# Substitutions in a minibinder against PqqD

The target is the pyrroloquinoline quinone biosynthesis peptide chaperone PqqD, from an unclassified Alteromonas.

Target sequence: MSCREVLMTMSNSQDSVSDNVTGSGLTQELTQELSQKLAKAPKLNRLFRLQFEKAQDCHVLLFPEGMIKLNPSAAEILTRVDGVKTQQEICDELRVAFPDAPEDLDEDVKAFLLHAEEKKWVVYVE

Starting binder sequence: MIELKEEHIELLKKYLSKEDFEAFKANIGKYKPYFANNSKREGYYLFQSLVIYYKDDDEPVIMLFILKDKNGNYRGIVDVDGLPR

The predicted pose of the binder on its target:
Amino acid sequence: MSCREVLMTMSNSQDSVSDNVTGSGLTQELTQELSQKLAKAPKLNRLFRLQFEKAQDCHVLLFPEGMIKLNPSAAEILTRVDGVKTQQEICDELRVAFPDAPEDLDEDVKAFLLHAEEKKWVVYVE
Amino acid sequence: MIELKEEHIELLKKYLSKEDFEAFKANIGKYKPYFANNSKREGYYLFQSLVIYYKDDDEPVIMLFILKDKNGNYRGIVDVDGLPR
């Protein structure tokens, strides 16, 4: 895991906009990386196959070493991951589909996709 | 080239379309397989997977997932991309 990926994982930490953080270059690099991911489209990793399993009444991710059962929120996000829709467009789609979604939906989607990338479930394309 | 055993070829023959199997056979010297066995629980789950790569590539050409239900019945899911044709 690169230093940038660690800092992205720590995005749950308090936002620090102090000049010393901005002057370090890590804040600029992190901001640029996050902005680039918001403009990029996530795509399911080629080794993973998203599948609805009728007998289990849920979506699963199939990969060579196993199968992951998805909760409904993860399934709603991942079924919209197609290598075309950006992260923001996925958020916008979810707000249309779930108009009563809480205000923090966008942050939850961002955090989920960040973890999915760390787990190699998704990759980003432009 | 020792990675493709007869058992792997028979699984691919069973689950690939005839066209895809012939394309696979025509290029048999160019592949490396990867597989895992996953049969651990009663009910519906991944029993076995087979992934075929070109020898110098980390992108899969064929993925085969074999699922097993609680009655012991198997179902294959096949994903093919980039077979030479």

Every structure and binding effect described here is computed rather than measured.

## Tyr34→Ala, Ala36→Phe, Met63→Pro

Is the mutant with these binder substitutions worth pursuing for binding?

Prediction: No, it is expected to bind far worse than the parent sequence, here the starting binder.

In the parent, strand residue Tyr34 rests against target Pro64 and hydrogen-bonds to target Glu65, while Met63 covers target Arg46 and Leu47. The mutant cannot be placed reliably. Alanine removes the ring and hydroxyl, and proline may distort the third strand.

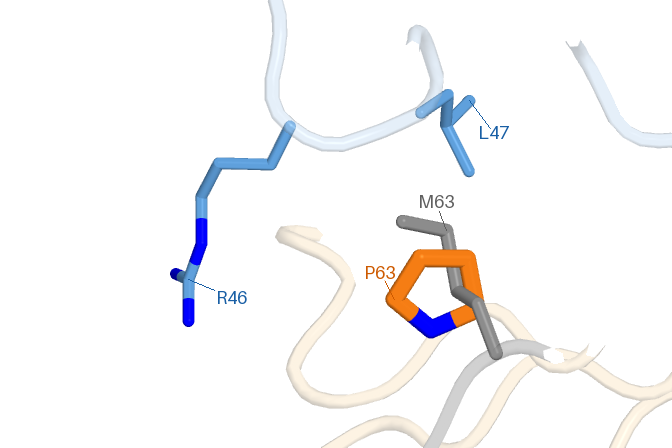
Met63→Pro near target Arg46 and Leu47, with the old side chain gray, the new one orange and target residues blue. These views use one predicted model apiece and draw its polar contacts as dashes; the text counts only contacts that most of the models share.

## Asn38→Asp, Leu46→Ile, Phe65→His

Would this mutant be preferred over the parent sequence for engaging the target?

Prediction: No, the parent's modelled binding is far better.

Binder Phe65, on the third strand, lies against target Leu62, Phe63 and Pro64, a nonpolar patch that probably suits histidine poorly. No dependable complex emerges, so the two loop substitutions may share responsibility.

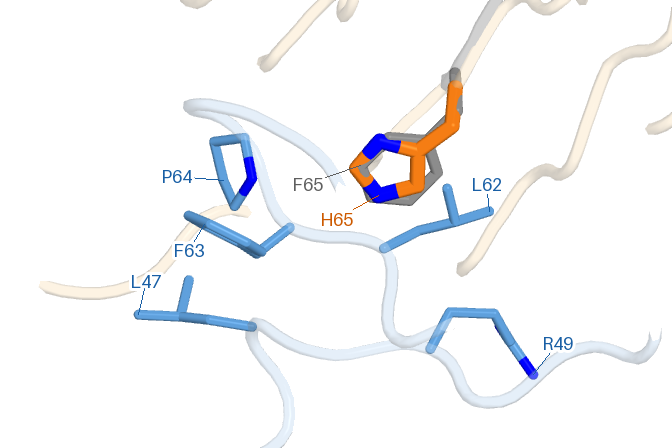
Phe65→His beside target Leu62, Phe63 and Pro64.

## Tyr34→His, Phe65→Met

What happens to binding when the binder carries Tyr34→His and Phe65→Met?

Prediction: Binding is expected to deteriorate.

Binder His34 keeps the hydrogen bond to target Glu65 but loses tyrosine's packing. Binder Met65 retains target Leu62 and Phe63 and trades Pro64 for Arg49. Both positions thus release target Pro64, a plausible cost because proline stacks well against aromatic rings.

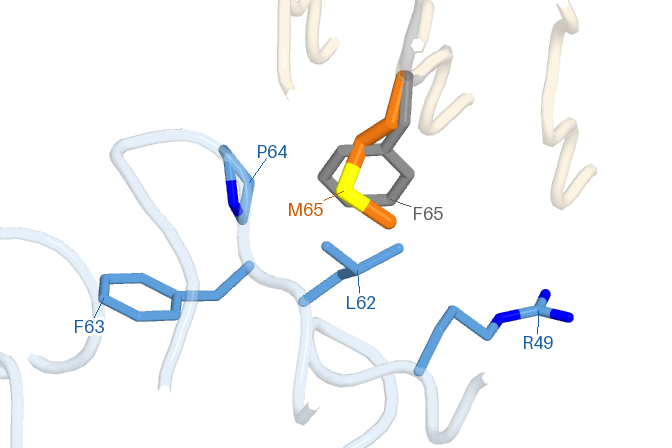
Phe65→Met with target Arg49, Leu62, Phe63 and Pro64, the old binder overlaid on the new pose.

## Ala36→Glu, Tyr44→Phe, Met63→Phe

If we make these substitutions, do we lose affinity?

Prediction: Yes, computed affinity falls sharply.

Binder loop residue Tyr44 meets target Ala55 and forms a backbone hydrogen bond to target Gln56; Phe44 keeps neither contact. Binder position 63 shifts from target Arg46 and Leu47 to Arg49, and binder Tyr34 leaves target Pro64. Such scattered losses suggest that the binder sits differently.

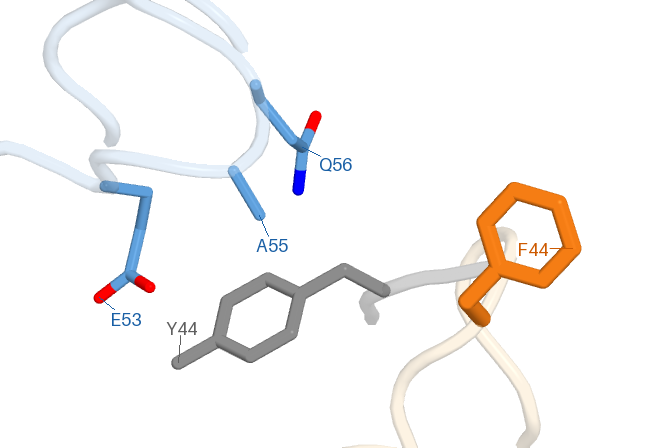
Tyr44→Phe near target Glu53, Ala55 and Gln56.

## Phe65→Met, Leu67→His

Is this mutant a gain, a loss or neutral for binding?

Prediction: A large loss in modelled binding.

Both binder positions lie on the third strand near target Leu62, which Leu67 only grazes. The mutant has no trustworthy placement. Met65 accompanies a smaller loss when paired with His34, so polar His67 may add a penalty.

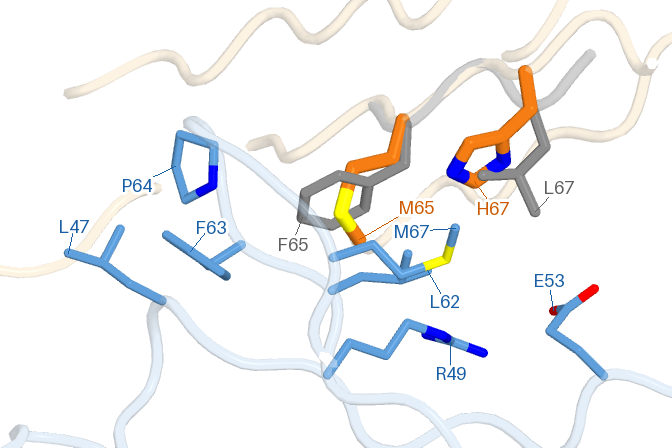
Phe65→Met and Leu67→His overlaid on the parent's pose, near target Glu53, Leu62 and Phe63.

## Asn38→Phe, Tyr53→Phe, Ile77→Ser

So if I introduce these substitutions, does binding go down?

Prediction: Yes, it is expected to drop.

On the binder's fourth strand, Ser77 replaces isoleucine's packing against target Arg49 and Gln51 with a hydrogen bond to Arg49. Neither new phenylalanine finds a lasting partner, and binder Phe35 takes over from Tyr34 at target Pro64. The new contacts may not repay the lost packing.

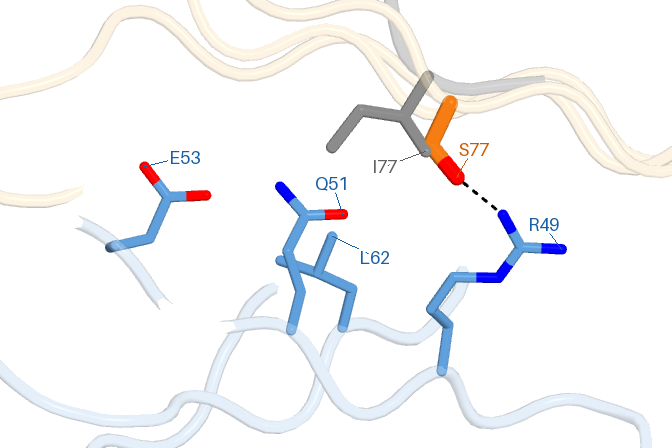
Ile77→Ser beside target Arg49 and Gln51.

## Ala36→Glu, Leu46→Phe

Is the Ala36→Glu, Leu46→Phe mutant worth pursuing?

Prediction: Not for binding, which is computed to be about unchanged, so the parent stays.

Binder Glu36, like alanine, only brushes target Pro64 and Glu65. Binder position 46 loses target Gly66 and binder Phe65 loses target Pro64. A new salt bridge from binder Asp79 to target Arg46 may compensate.

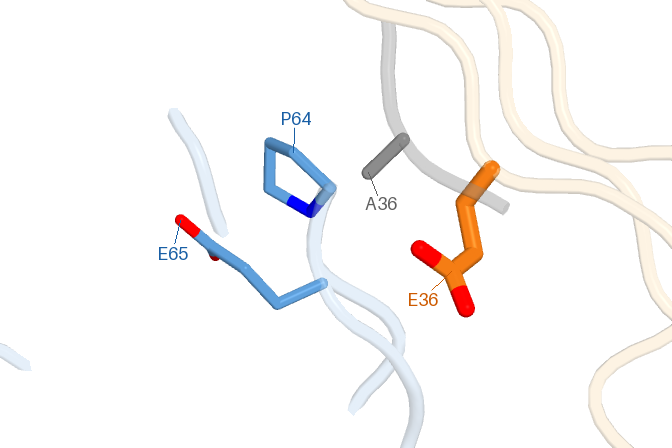
Ala36→Glu near target Pro64 and Glu65.

## Glu59→Met, Phe65→Ala, Arg75→Glu

Would this mutant be chosen over the parent sequence for engaging PqqD?

Prediction: No, the parent is expected to bind far better.

Binder Arg75, on the fourth strand, forms a salt bridge with target Glu53, which glutamate would probably repel. Ala65 strips the binder's ring from the nonpolar patch, and Met59 removes a negative charge beside target Arg46. Without a credible complex, these remain inferences.

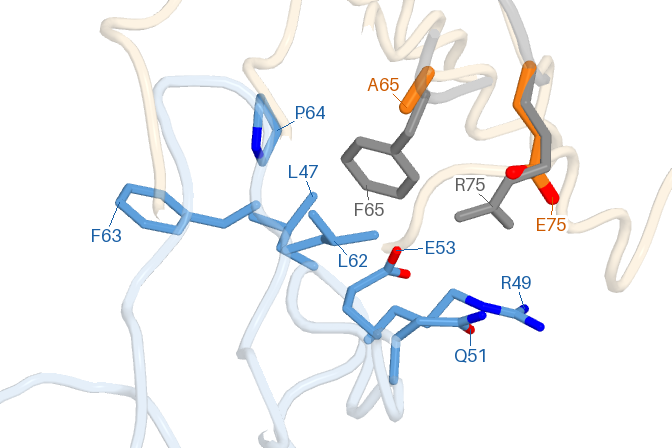
Phe65→Ala and Arg75→Glu overlaid on the parent's pose, near target Glu53, Leu62 and Phe63.

## Glu59→Tyr, Pro60→Arg

How does binding respond to Glu59→Tyr and Pro60→Arg?

Prediction: Modelled binding deteriorates greatly.

Both original loop residues lean on target Arg46, and binder Pro60 also meets target Leu47. The mutant finds no convincing arrangement. Removing an acid and adding a base beside a target arginine is probably unfavorable, and losing proline may loosen the loop.

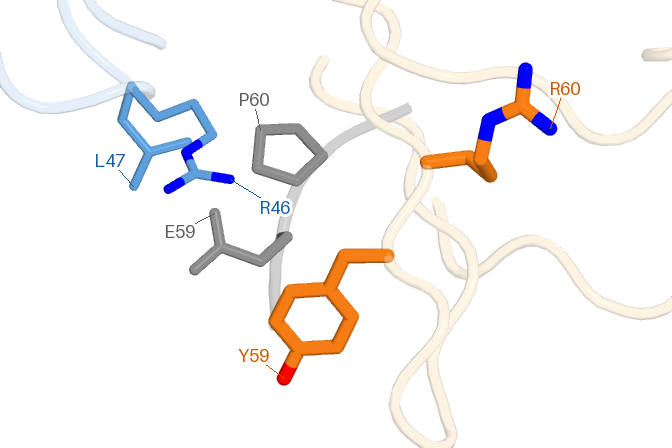
Glu59→Tyr and Pro60→Arg overlaid on the parent's pose, near target Arg46 and Leu47.

## Leu46→Asn, Ser49→Trp

If we make Leu46→Asn and Ser49→Trp, do we lose affinity?

Prediction: Yes, expected affinity falls steeply.

Binder Ser49, on the second strand, tucks against target Pro64 and hydrogen-bonds to its backbone. Tryptophan is probably too bulky there, while Asn46 makes the loop contact with target Gly66 polar. The mutant's placement is unresolved.

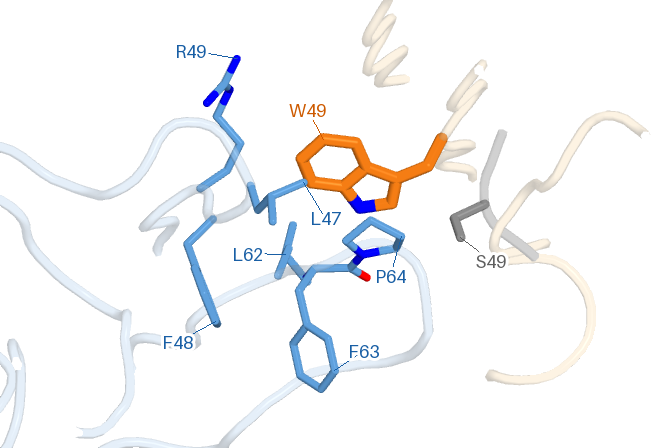
Ser49→Trp near target Leu62, Phe63 and Pro64.

## Tyr34→His, Glu59→Phe, Phe65→His

Does this mutant count as a gain, a loss or neutral for binding?

Prediction: A large computed loss.

The binder's Tyr34 and Phe65 rings, both against target Pro64, become smaller and more polar, and its acid beside target Arg46 disappears. No reliable complex is obtained, but poorer nonpolar packing would fit the earlier histidine mutants.

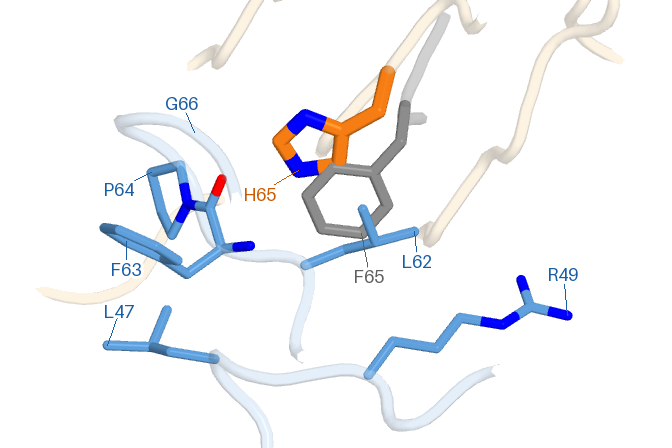
Phe65→His with target Leu62, Phe63, Pro64 and Gly66.

## Leu46→Val, Ser49→Glu

So if I introduce Leu46→Val and Ser49→Glu, does binding go down?

Prediction: Yes, modelled binding drops a long way.

Binder Val46 may fall short of target Gly66, and charged Glu49 cannot donate a side-chain hydrogen bond to the target backbone as serine can. The mutant's contacts are uncertain, but glutamate, like tryptophan, may crowd this site.

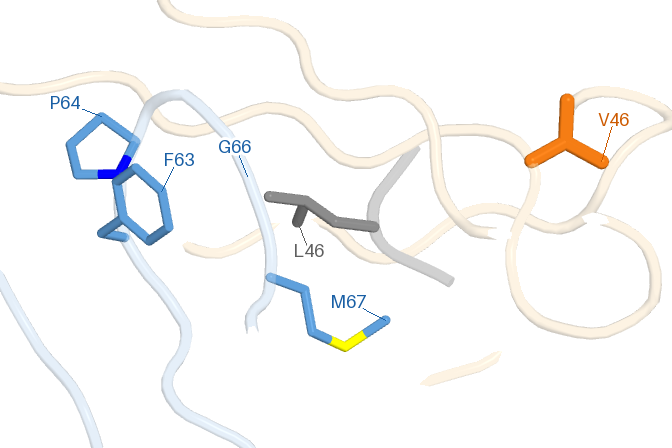
Leu46→Val overlaid on the parent's pose, near target Gly66 and Met67.

## Ala36→Asn, Lys70→Glu

Is the Ala36→Asn, Lys70→Glu mutant worth pursuing for binding?

Prediction: Yes, it is expected to bind better, and it becomes the parent sequence.

On the binder's first strand, Ala36 only skims target Pro64, whereas Asn36 hydrogen-bonds to its backbone. Binder Asp79 gains packing against target Arg49, while binder Phe65 releases target Pro64. Loop position 70 has no persistent contact before or after, so the new hydrogen bond is a plausible explanation, although neither substitution is tested alone.

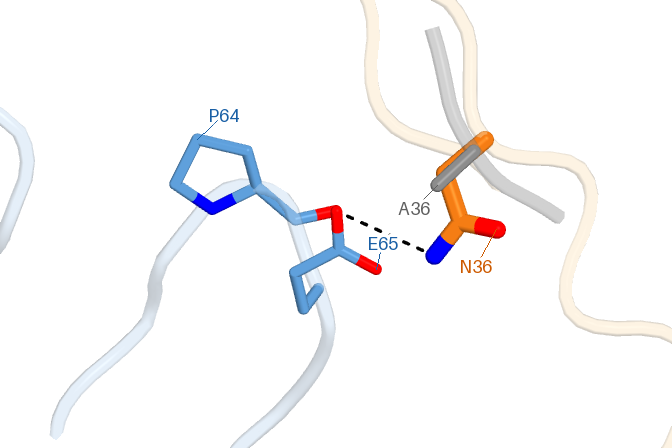
Ala36→Asn beside target Pro64 and Glu65.

## Leu46→Tyr, Pro60→Asp, Met63→Glu

Would this mutant be preferred over the parent sequence for engaging the target?

Prediction: No, the parent's computed binding is far better.

Binder Pro60 and Met63 cover target Arg46 and Leu47, and Pro60's backbone hydrogen-bonds to that arginine. Acids might suit the arginine but probably serve the leucine poorly, and binder Tyr46 adds bulk near target Gly66. The mutant yields no dependable complex for checking this.

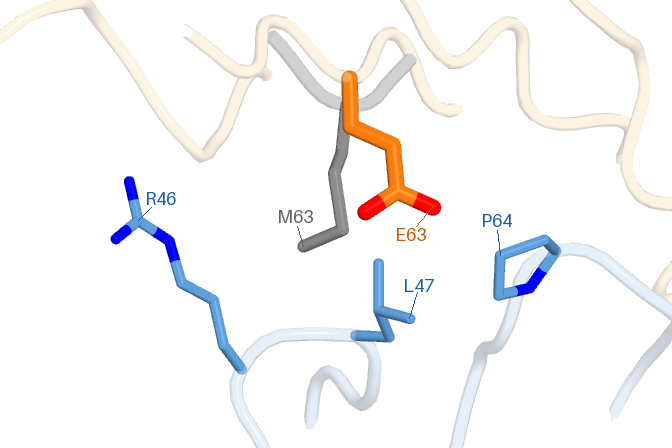
Met63→Glu overlaid on the parent's pose, near target Arg46, Leu47 and Pro64.

## Asn38→Phe, Tyr45→Pro, Ile77→Ser

What happens to binding when the binder carries these substitutions?

Prediction: Binding is expected to improve, and this mutant becomes the parent sequence.

Binder Phe38 settles against target Glu65 and Gly66, where asparagine has no stable contact. Binder Pro45 keeps target Met67 and adds Gln56, while binder Tyr44 leaves target Ala55 and hydrogen-bonds to the Met67 backbone. Binder Ser77 exchanges packing for hydrogen bonds to target Arg49 and Gln51, and binder Asp79 gains a salt bridge to target Arg46.

Phe38 and Ser77 fare worse in the earlier mutant with Tyr53→Phe, so context seems to matter. Pro45 may reshape the loop, but Asn36, Glu70 or the retained Tyr53 could also contribute.

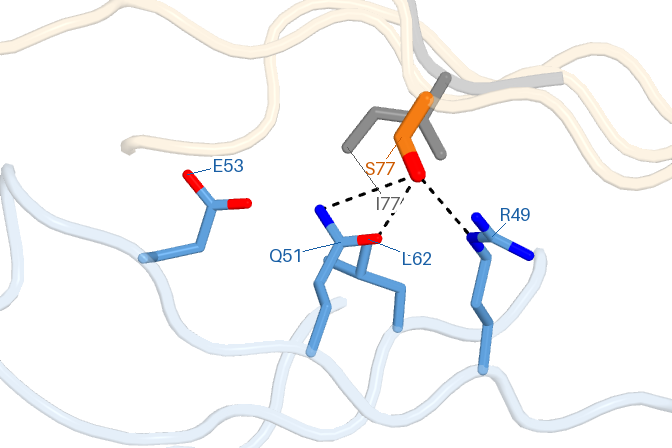
Ile77→Ser with target Arg49, Gln51, Glu53 and Leu62.

## Tyr44→Trp, Leu46→Tyr

If we make Tyr44→Trp and Leu46→Tyr, do we lose affinity?

Prediction: Yes, modelled affinity falls sharply.

Binder Trp44 spreads over target Gln56, Met67 and Lys69 but forfeits the hydrogen bond to the Met67 backbone. Binder Phe47 replaces position 46 at target Gly66, binder Pro45 loses its packing, and binder Tyr34 loses its bond to target Glu65. The larger rings probably displace the loop.

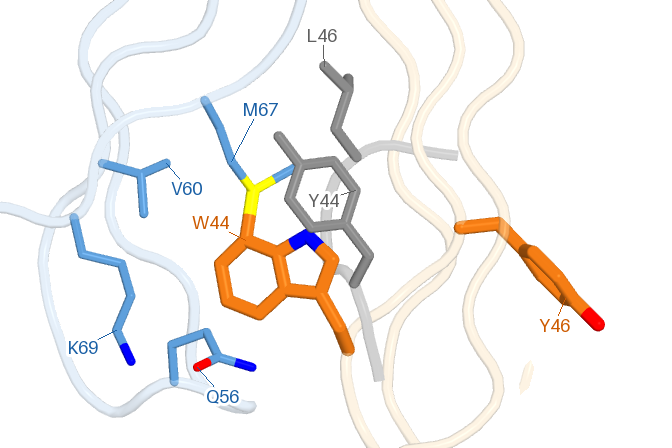
Tyr44→Trp and Leu46→Tyr near target Gln56, Met67 and Lys69, the old binder overlaid on the new pose.

## Pro45→Ser, Tyr53→Asn, Asp69→Ala

Is this mutant a gain, a loss or neutral for binding?

Prediction: A large loss is expected.

Binder Ser45 only grazes target Gln56 and Met67, where proline packs, and may leave the loop more flexible. Binder strand positions 53 and 69 lose faint contacts with target Leu47 and Ala55, respectively. These modest changes do not fully explain so large an effect.

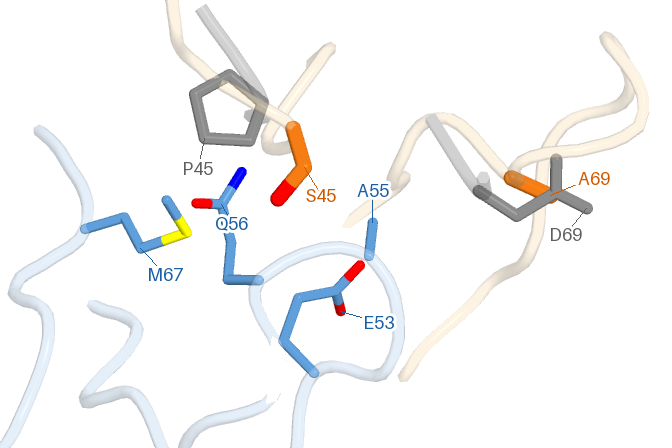
Pro45→Ser and Asp69→Ala near target Ala55, Gln56 and Met67.

## Phe38→Tyr, Tyr44→Arg

So if I introduce Phe38→Tyr and Tyr44→Arg, does binding go down?

Prediction: Yes, computed binding drops steeply.

Binder Tyr38 loses phenylalanine's hold on target Glu65 and Gly66, and Arg44 gives up the bond to target Met67. Binder Tyr34 also detaches from target Pro64 and Glu65. New packing by binder Phe47 and Phe65 apparently cannot compensate.

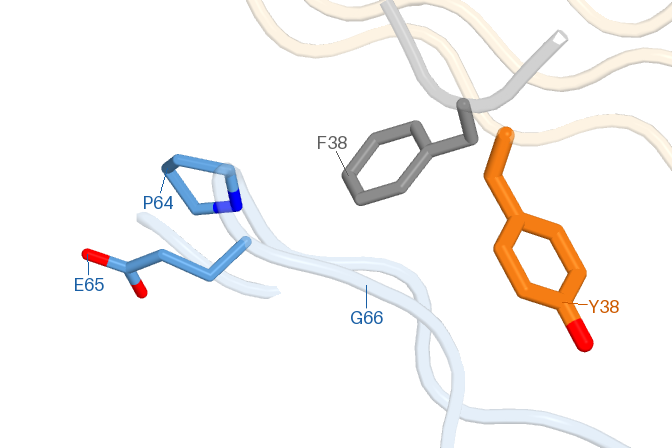
Phe38→Tyr near target Pro64, Glu65 and Gly66.

## What PqqD wants from a binder

The best design carries Ala36→Asn, Asn38→Phe, Tyr45→Pro, Lys70→Glu and Ile77→Ser. It is predicted to bind far better than the starting binder, with a confidently modelled interface.

Final binder sequence: MIELKEEHIELLKKYLSKEDFEAFKANIGKYKPYFNNFSKREGYPLFQSLVIYYKDDDEPVIMLFILKDENGNYRGSVDVDGLPR

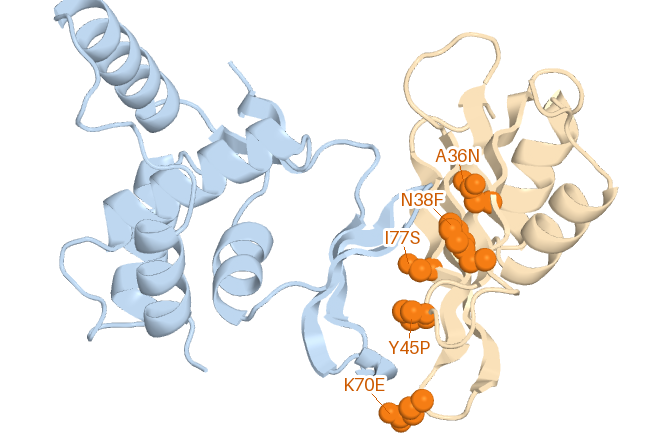
The final complex, with the target pale blue, the binder pale orange and side chains that differ from the start as orange spheres.

Along target Leu62 to Met67, the predictions favor close packing from binder Tyr34, Phe38, Pro45 and Phe65, with binder Asn36, Tyr44 and a small Ser49 hydrogen-bonding to the target backbone. Over target Arg46 and Leu47, they favor the binder's nonpolar Pro60 and Met63.

They also favor complementary polar partners: binder Asp79 for target Arg46 and Arg49, Ser77 for target Arg49 and Gln51, and Arg75 for target Glu53. In the final model, binder Glu70 also forms a salt bridge with target Lys54.

The predictions disfavor mutants that replace binder Tyr34, Tyr44 or Phe65, enlarge Ser49, or put charges at positions 60 and 63. Because every substitution comes with others, these preferences apply most securely to the combinations tested.